Q: The target is actin-related protein 2/3 complex subunit 3: MAYHSNLLSDKVIGNLAILPVKTKVKGPATMPDDATGHDIIDEALYYFKANVFFQSYEIKNETDRLFIHLTLFISECLKKLAKCGDKNQATQEIYKLAVYNVSIPGELGFGLKSIFAKPSSSSDAGKHQGNPNNDLRFVSEFLRSYLTQVRQECGQRVCTKVFFNTEDGKPSKWWISFAKRKFIG

The starting design is a 67-residue minibinder: SNASFKDRPPKVSTAPENSEDNELLIELSRILLSSEDGDFTDEEMERIDELVDEIEERRKKRKKKKQ

The two are predicted to dock like this:
């Protein structure tokens, strides 16, 4: 029994839901209307504790694609953080993980096979007139920018949680214990 | 606690690959999501450990039988 996002998608671009994110990181995401509410990153972090134990996840909508990508990213963050000795080192390593070679839906590094869906040449992000290949390039560039922004914010929140009120400035043993779990595969 | 997560029903799905462990995963998930900061009683921590060990043991046995 895997947990899904309760957030409604305002728009879909390239088979990915584009949801608002509470962030100061530069990028194409909009700020939520209610900054006191939970965004998709808050949901991914909360449900991560249960979802990390599941070996499969049914993709029901485009929000699920973003949600599971973030869940996989949190897992990779925790694996890196298990090897970090302090928050400063952790912040640098997680930033590198967040921005390096960001994959989009349909690319092998985005997630498992079951969540692959290549972007279509849809008009969701607005078309460049007269060339379907330019529409796909625009969608791909938008998605990389969006995911890079969301991954940076998510990584910052993971670092904050993992190092919050810990002994001797070390990473939380509770959070790090999830790094060894085999999620979806 | 953050009342927004506890005040709304979670959307859940059951995957066929998890059906054999489903009862264990349901109980484990309810305990893990009962605390936002990971503050569990000794009884809860013992139960978490028992559930995780049982799930992992069942998965190891299934993996060996498929070899």
């Amino acid at each position: 029994m895997a947990y899904h996002s309760n957030l409604l998608s305002d728009k879909v671009i390239g088979n990915l839901a584009i949801l608002p994110v509470k962030t100061k990181v530069k990028g194409p995401a909009t700020m939520p209307d209610d900054a006191t509410g939970h965004d998709i990153i808050d949901e991914a972090l909360y449900y991560f504790k249960a979802n990390v134990f599941f070996q499969s996840y049914e993709i029901k909508n485009e929000t699920d694609r973003l949600f599971i990508h973030l869940t996989l990213f949190i897992s990779e963050c925790l694996k890196k953080l298990a090897k970090c000795g302090d928050k400063n080192q952790a912040t640098q390593e997680i930033y590198k993980l967040a921005v390096y070679n960001v994959s989009i839906p349909g690319e092998l590094g985005f997630g498992l096979k079951s969540i692959f869906a290549k972007p279509s040449s849809s008009s969701d992000a607005g078309k460049h007139q007269g060339n379907p290949n330019n529409d796909l390039r625009f969608v791909s560039e938008f998605l990389r920018s969006y995911l890079t922004q969301v991954r940076q914010e998510c990584g910052q929140r993971v670092c904050t949680k993992v190092f919050f009120n810990t002994e001797d400035g070390k990473p939380s043993k509770w959070w790090i214990s999830f790094a060894k779990r085999k999620f979806i595969g | 606690s953050n009342a927004s997560f506890k005040d709304r029903p979670p959307k859940v799905s059951t995957a066929p690959e998890n059906s054999e462990d489903n009862e264990l995963l349901i109980e484990l998930s309810r305990i893990l999501l009962s605390s936002e900061d990971g503050d569990f009683t000794d009884e809860e921590m013992e139960r978490i450990d028992e559930l995780v060990d049982e799930i992992e043991e069942r998965r190891k046995k299934r993996k060996k039988k498929k070899q």

How does it sit?

A: All structures and binding outcomes here are computed, with none measured. The binder's first helix lays Leu25, Leu28, Leu32 and Leu33 across a largely aromatic target surface that includes Tyr3, Tyr46, Tyr47, Phe53, Phe54 and Trp174. Its second helix reaches the target's Phe53, Gln55 and Arg181, while its N-terminal loop runs along the target's first residues and over to His38.

Q: The first trial changes the binder's Ser29Trp. What happens?

A: Predicted affinity decreases, so the starting design remains the incumbent. This first-helix serine rests against target Tyr3, and tryptophan also reaches Met1, Ala50 and Phe54. However, binder Lys11 loses its backbone hydrogen bond to target His4, suggesting that the bulky ring disturbs the neighbouring loop.

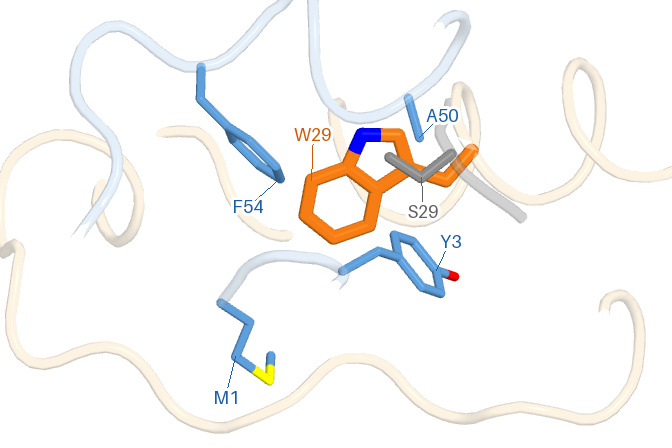
Ser29Trp beside target Met1, Tyr3, Ala50 and Phe54, with the old side chain gray, the new orange and target residues blue. The close-ups each come from a single predicted structure, whose polar contacts are dashed; the text follows the consensus of the predictions, so the two can differ.

Q: What about Arg8Gln + Phe40Tyr?

A: The pair ranks better and becomes the incumbent. Position 8 gives up its salt bridge to target Glu43. Between the helices, Tyr40 keeps phenylalanine's contact with target Trp174 and adds a hydrogen bond to Lys49. The new hydroxyl plausibly helps, though neither change is tested alone.

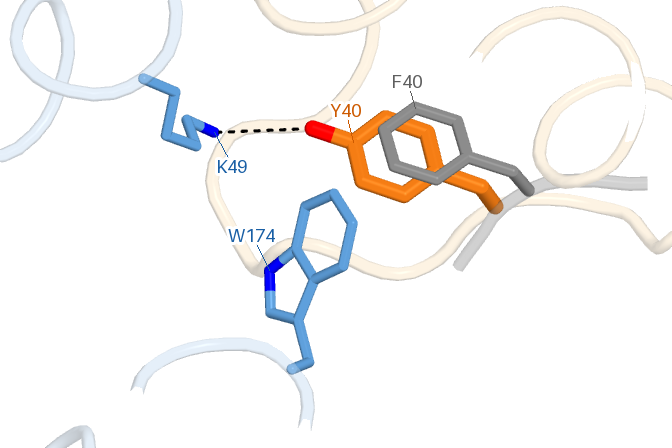
Phe40Tyr with target Lys49 and Trp174.

Q: And Ser13Thr + Thr14Ala + Glu17Asp?

A: These loop changes are predicted to be neutral and are not kept. Thr13 preserves serine's hydrogen bonds to target Ala2 and His4 and adds contact with Lys60. Position 14 still only grazes target Met1, and position 17 trades contact with Gln55 for a hydrogen bond to Ser56.

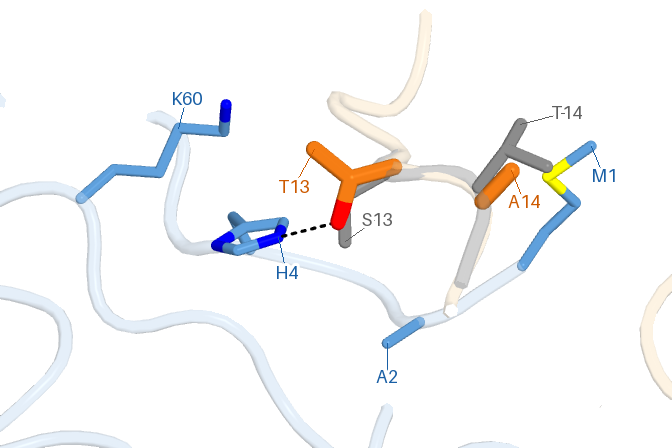
Ser13Thr + Thr14Ala near target Met1, Ala2, His4 and Lys60.

Q: How does Ser4Tyr + Leu25Arg fare?

A: It ranks far worse, with no reliable binding mode predicted. Ser4 only brushes target His38, whereas Leu25 lies against Phe53 and Phe54. Putting a charge on that hydrophobic patch is the likelier cause, although the changes are not separated.

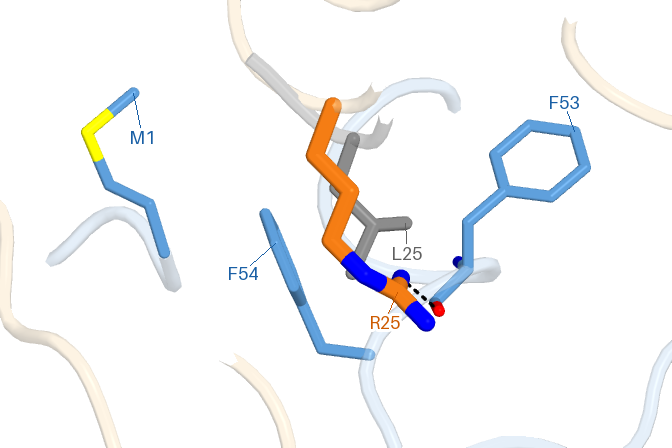
Leu25Arg with target Met1, Phe53 and Phe54.

Q: What does Pro10Leu do?

A: Predicted affinity is about the same, and the incumbent stays. The pose shifts, with this loop position leaving target Tyr3 for Ile59 and binder Lys11 letting go of target His4. The loop seems to have alternative resting places.

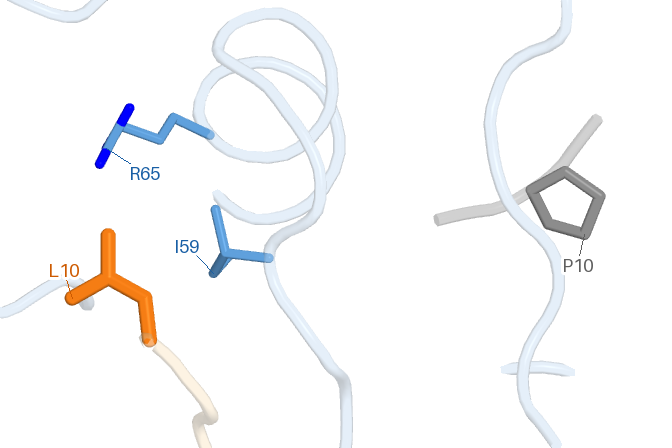
Pro10Leu near target Ile59 and Arg65, with the old binder overlaid on the new pose.

Q: And Ala3Asn?

A: It ranks level with the incumbent and is set aside. Alanine's backbone hydrogen-bonds to target His38, while asparagine finds no lasting partner, so that bond appears dispensable.

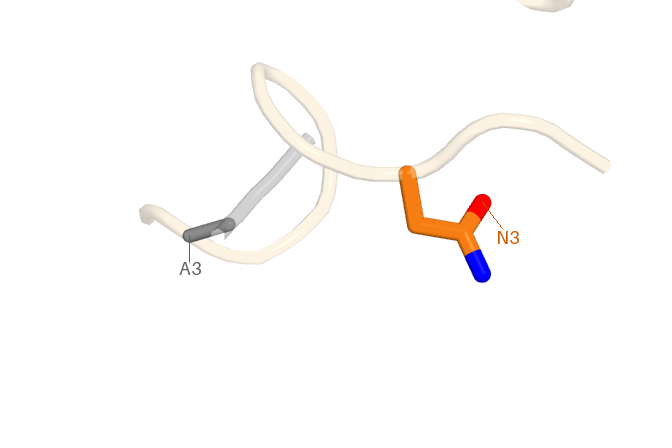
Ala3Asn, with the old binder overlaid on the new pose and no target residue close enough to draw.

Q: What about Phe5His?

A: The change is predicted to be neutral and is not adopted. Phenylalanine lies against target His38, Asp42, Glu43 and Tyr46. Histidine holds none of them, and the pose shifts, bringing binder Pro10 to target Ile115. The original packing apparently contributes little, or is replaceable.

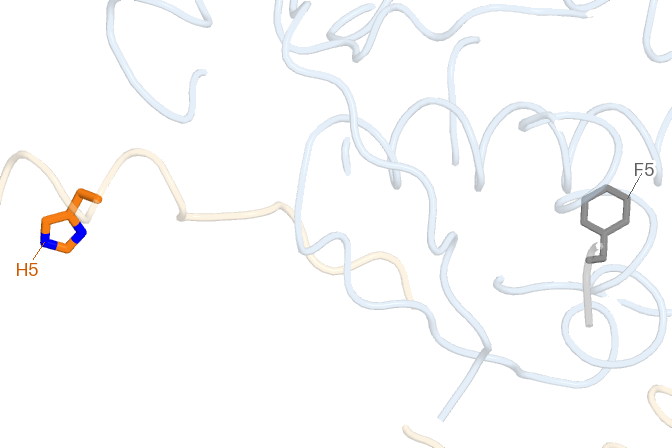
Phe5His, with the old binder overlaid on the new pose and no target residue within drawing range.

Q: How does Leu33Asn + Val52Ala rank?

A: Far worse, and the complex can no longer be modelled with confidence. Leu33 nestles among target Tyr3, Tyr46, Tyr47 and Ala50, while second-helix Val52 covers Phe53. One becomes polar and the other shrinks, so either could undermine the hydrophobic interface.

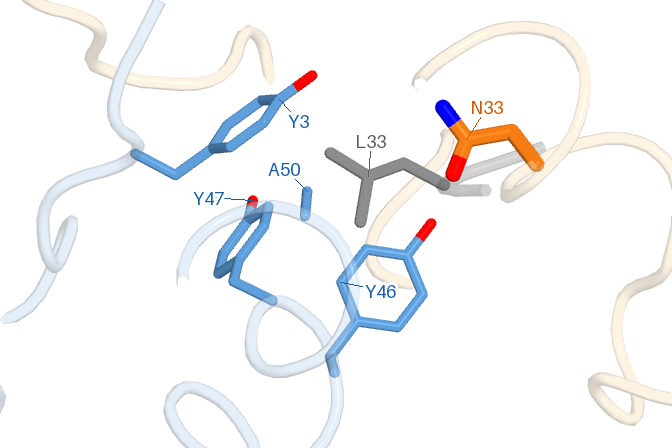
Leu33Asn among target Tyr3, Tyr46, Tyr47 and Ala50.

Q: What follows from Glu56Thr?

A: Predicted affinity barely moves, leaving the incumbent in place. The second helix's salt bridge to target Arg181 becomes a hydrogen bond, so an uncharged polar partner seems adequate.

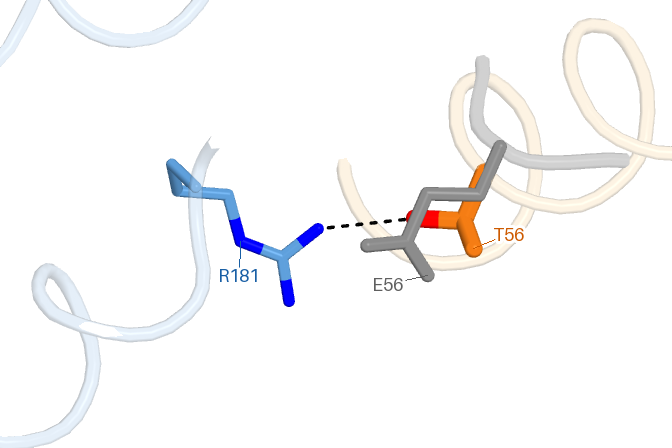
Glu56Thr facing target Arg181.

Q: And Phe5Met + Leu32Phe?

A: Together they are predicted to be deleterious. Met5 keeps phenylalanine's partners. Phe32 adds target Ala50 and Phe178 to leucine's Lys49, Phe53 and Trp174, but loses the backbone hydrogen bond to Lys49, as does binder Ser35. Binder Leu33 also leaves target Ala50. Crowding by the ring is a possible explanation.

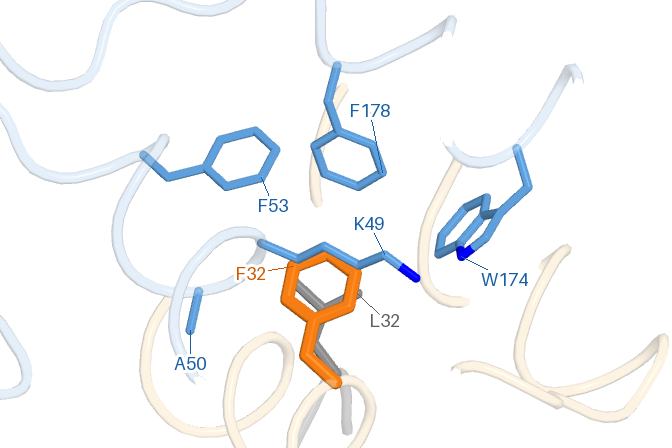
Leu32Phe with target Lys49, Ala50, Phe53, Trp174 and Phe178.

Q: What about Val12Thr + Ser13Ala + Leu32Glu?

A: Predicted affinity decreases sharply, and no dependable pose emerges. Val12 contacts target Met1 and Tyr3, and Ser13 hydrogen-bonds to Ala2 and His4. Those contacts may matter, but burying glutamate against target Phe53 and Trp174 is probably the greater cost.

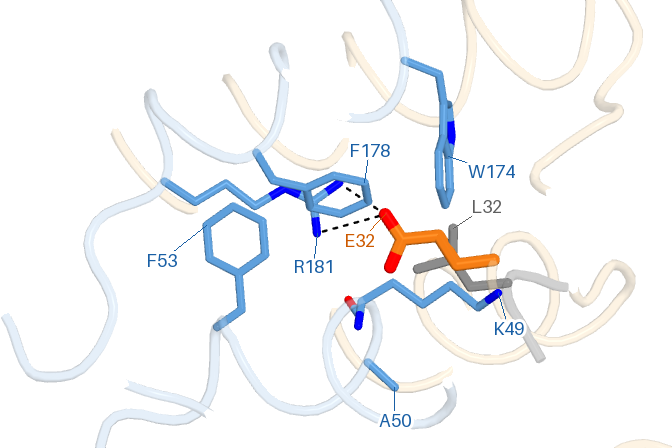
Leu32Glu with target Lys49, Ala50, Phe53, Trp174, Phe178 and Arg181.

Q: What does Ser1Asn do?

A: It ranks about the same and is not retained. The terminal serine has no stable contact, whereas asparagine hydrogen-bonds to target Asp34. Such an exposed bond may offer little over bonding to water.

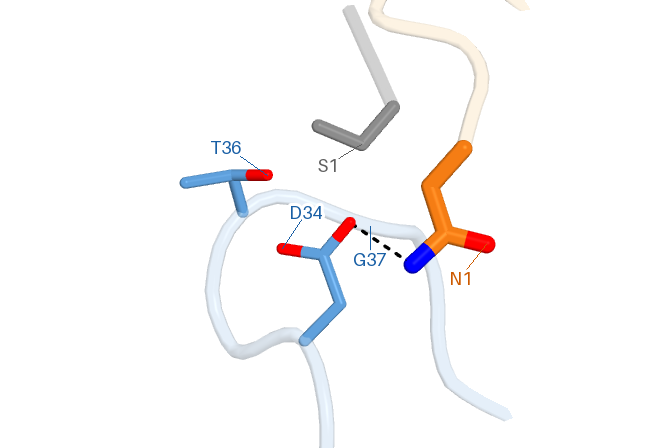
Ser1Asn near target Asp34, Thr36 and Gly37.

Q: And Leu25Phe + Leu33Val + Met45Ala?

A: This combination ranks far worse. Phe25 still meets target Phe53 and Phe54, and Ala45 still meets Trp174. Val33 keeps the backbone bond to target Tyr46 but loses leucine's packing against Tyr3, Tyr46, Tyr47 and Ala50, and binder Leu32 leaves target Trp174. The underfilled pocket is a likely contributor.

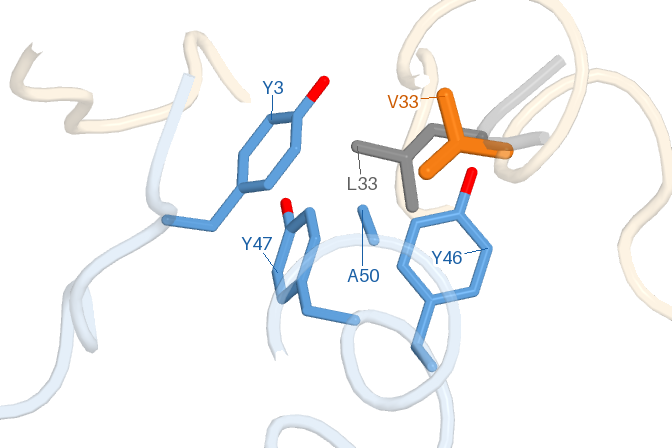
Leu33Val among target Tyr3, Tyr46, Tyr47 and Ala50.

Q: How does Phe5Gly + Ile26Met + Gly38Asp fare?

A: Predicted affinity increases, making this the incumbent. The pose shifts, Gly5 abandons the patch around target His38, and Met26 only skims Met1, which isoleucine contacted firmly. Between the helices, Asp38 replaces glycine's glancing contacts with a salt bridge to target Lys49 and a hydrogen bond to Trp174. That complementarity could explain the gain, but no trial isolates it.

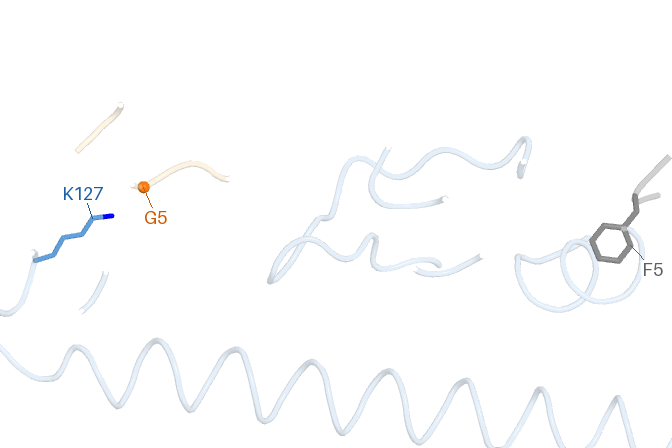
Phe5Gly near target Lys127, with the old binder overlaid on the new pose.

Q: What about Pro10Tyr?

A: A neutral result is predicted, so proline stays. Proline now just grazes target Ile59, while tyrosine bonds to it backbone to backbone and packs against both Ile59 and Ile115. These added loop contacts bring no evident benefit.

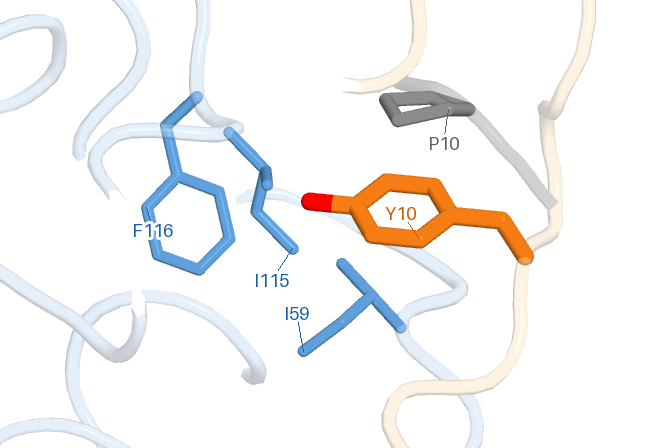
Pro10Tyr near target Ile59, Ile115 and Phe116, with the old binder overlaid on the new pose.

Q: And Asp7Glu?

A: The ranking is essentially unchanged, and the incumbent stands. Neither acid makes a persistent target contact from this loop position.

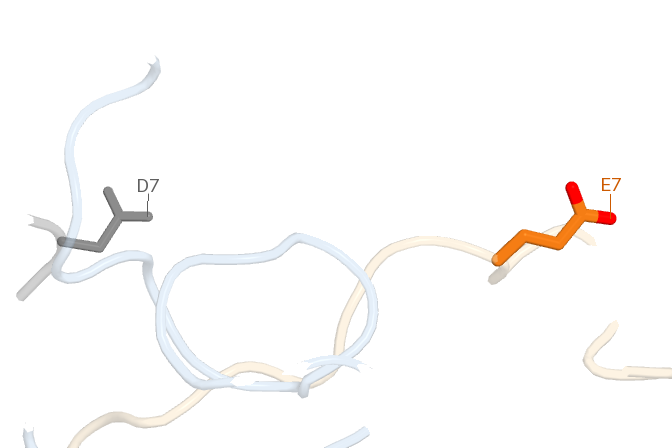
Asp7Glu, with the old binder overlaid on the new pose and no target residue near enough to show.

Q: What comes of Ser4Ala + Leu28Phe + Ser29Glu?

A: The set is predicted to be strongly deleterious, with no trustworthy pose. Ser4 has no regular partner, but Leu28 rests on target Phe53 and Ser29 on Tyr3. Extra bulk, a buried charge or both may disrupt the helix's fit.

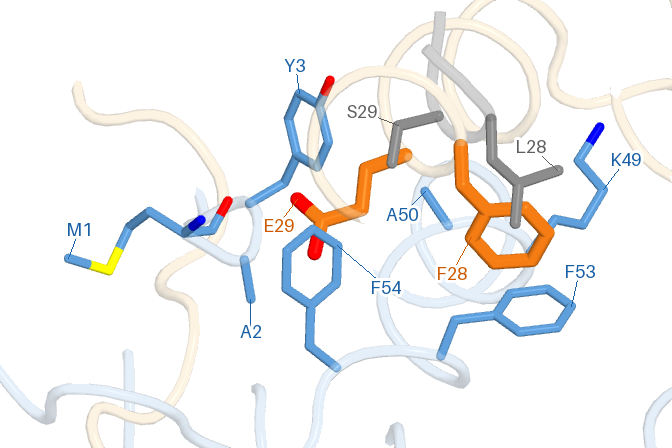
Leu28Phe + Ser29Glu overlaid on the earlier pose, near target Met1, Ala2, Tyr3, Lys49, Ala50, Phe53 and Phe54.

Q: And Glu56Asp?

A: It ranks better and becomes the incumbent. Both acids form a salt bridge with target Arg181, so the contacts do not explain the difference.

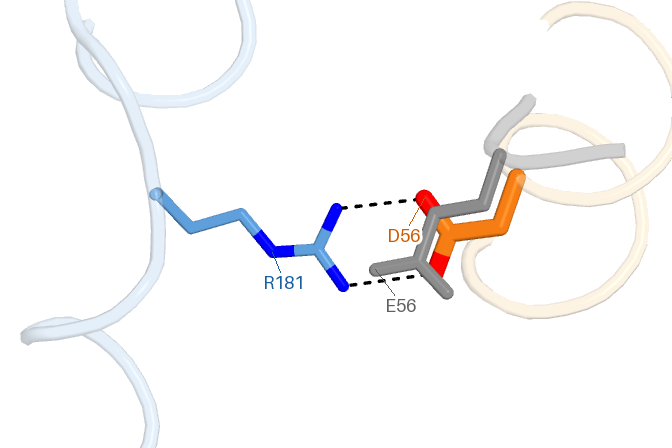
Glu56Asp facing target Arg181.

Q: Which design is best overall?

A: The one carrying Phe5Gly + Arg8Gln + Ile26Met + Gly38Asp + Phe40Tyr + Glu56Asp. It ranks far better than the start and has a confidently predicted interface.

Its sequence is: SNASGKDQPPKVSTAPENSEDNELLMELSRILLSSEDDDYTDEEMERIDELVDEIDERRKKRKKKKQ

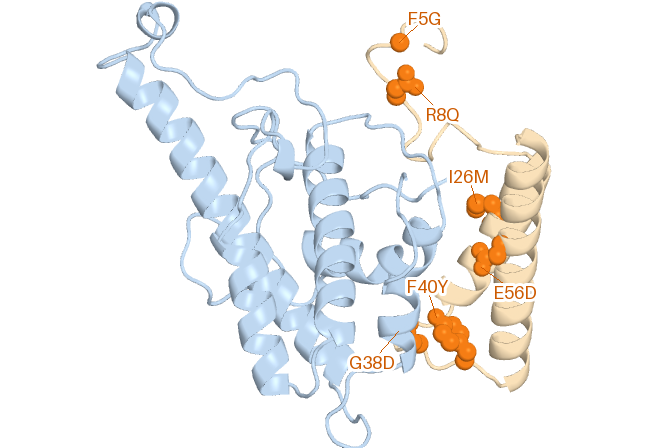
The final complex, with the target pale blue, the binder pale orange and side chains that differ from the start as orange spheres.

Q: What does this target want from a binder?

A: The predictions favor a closely fitted hydrophobic helix. Binder Leu25, Leu28 and Leu32, backed by Val52, cover target Phe53, while Leu33 fills the pocket by target Tyr3, Tyr46 and Tyr47, and position 29 stays small.

Around this core they favor polar partners: binder Asp38 and Tyr40 at target Lys49 and Trp174, and binder Asp56 at target Arg181. Of these, only Asp56 is tested alone. The binder's first ten residues tolerate varied changes, and extra contacts there show no predicted benefit.

Avoid charged or polar replacements for the core leucines, shortening Leu33, and adding aromatic bulk along the helix face. Variants with those features all rank worse, although most carry several changes.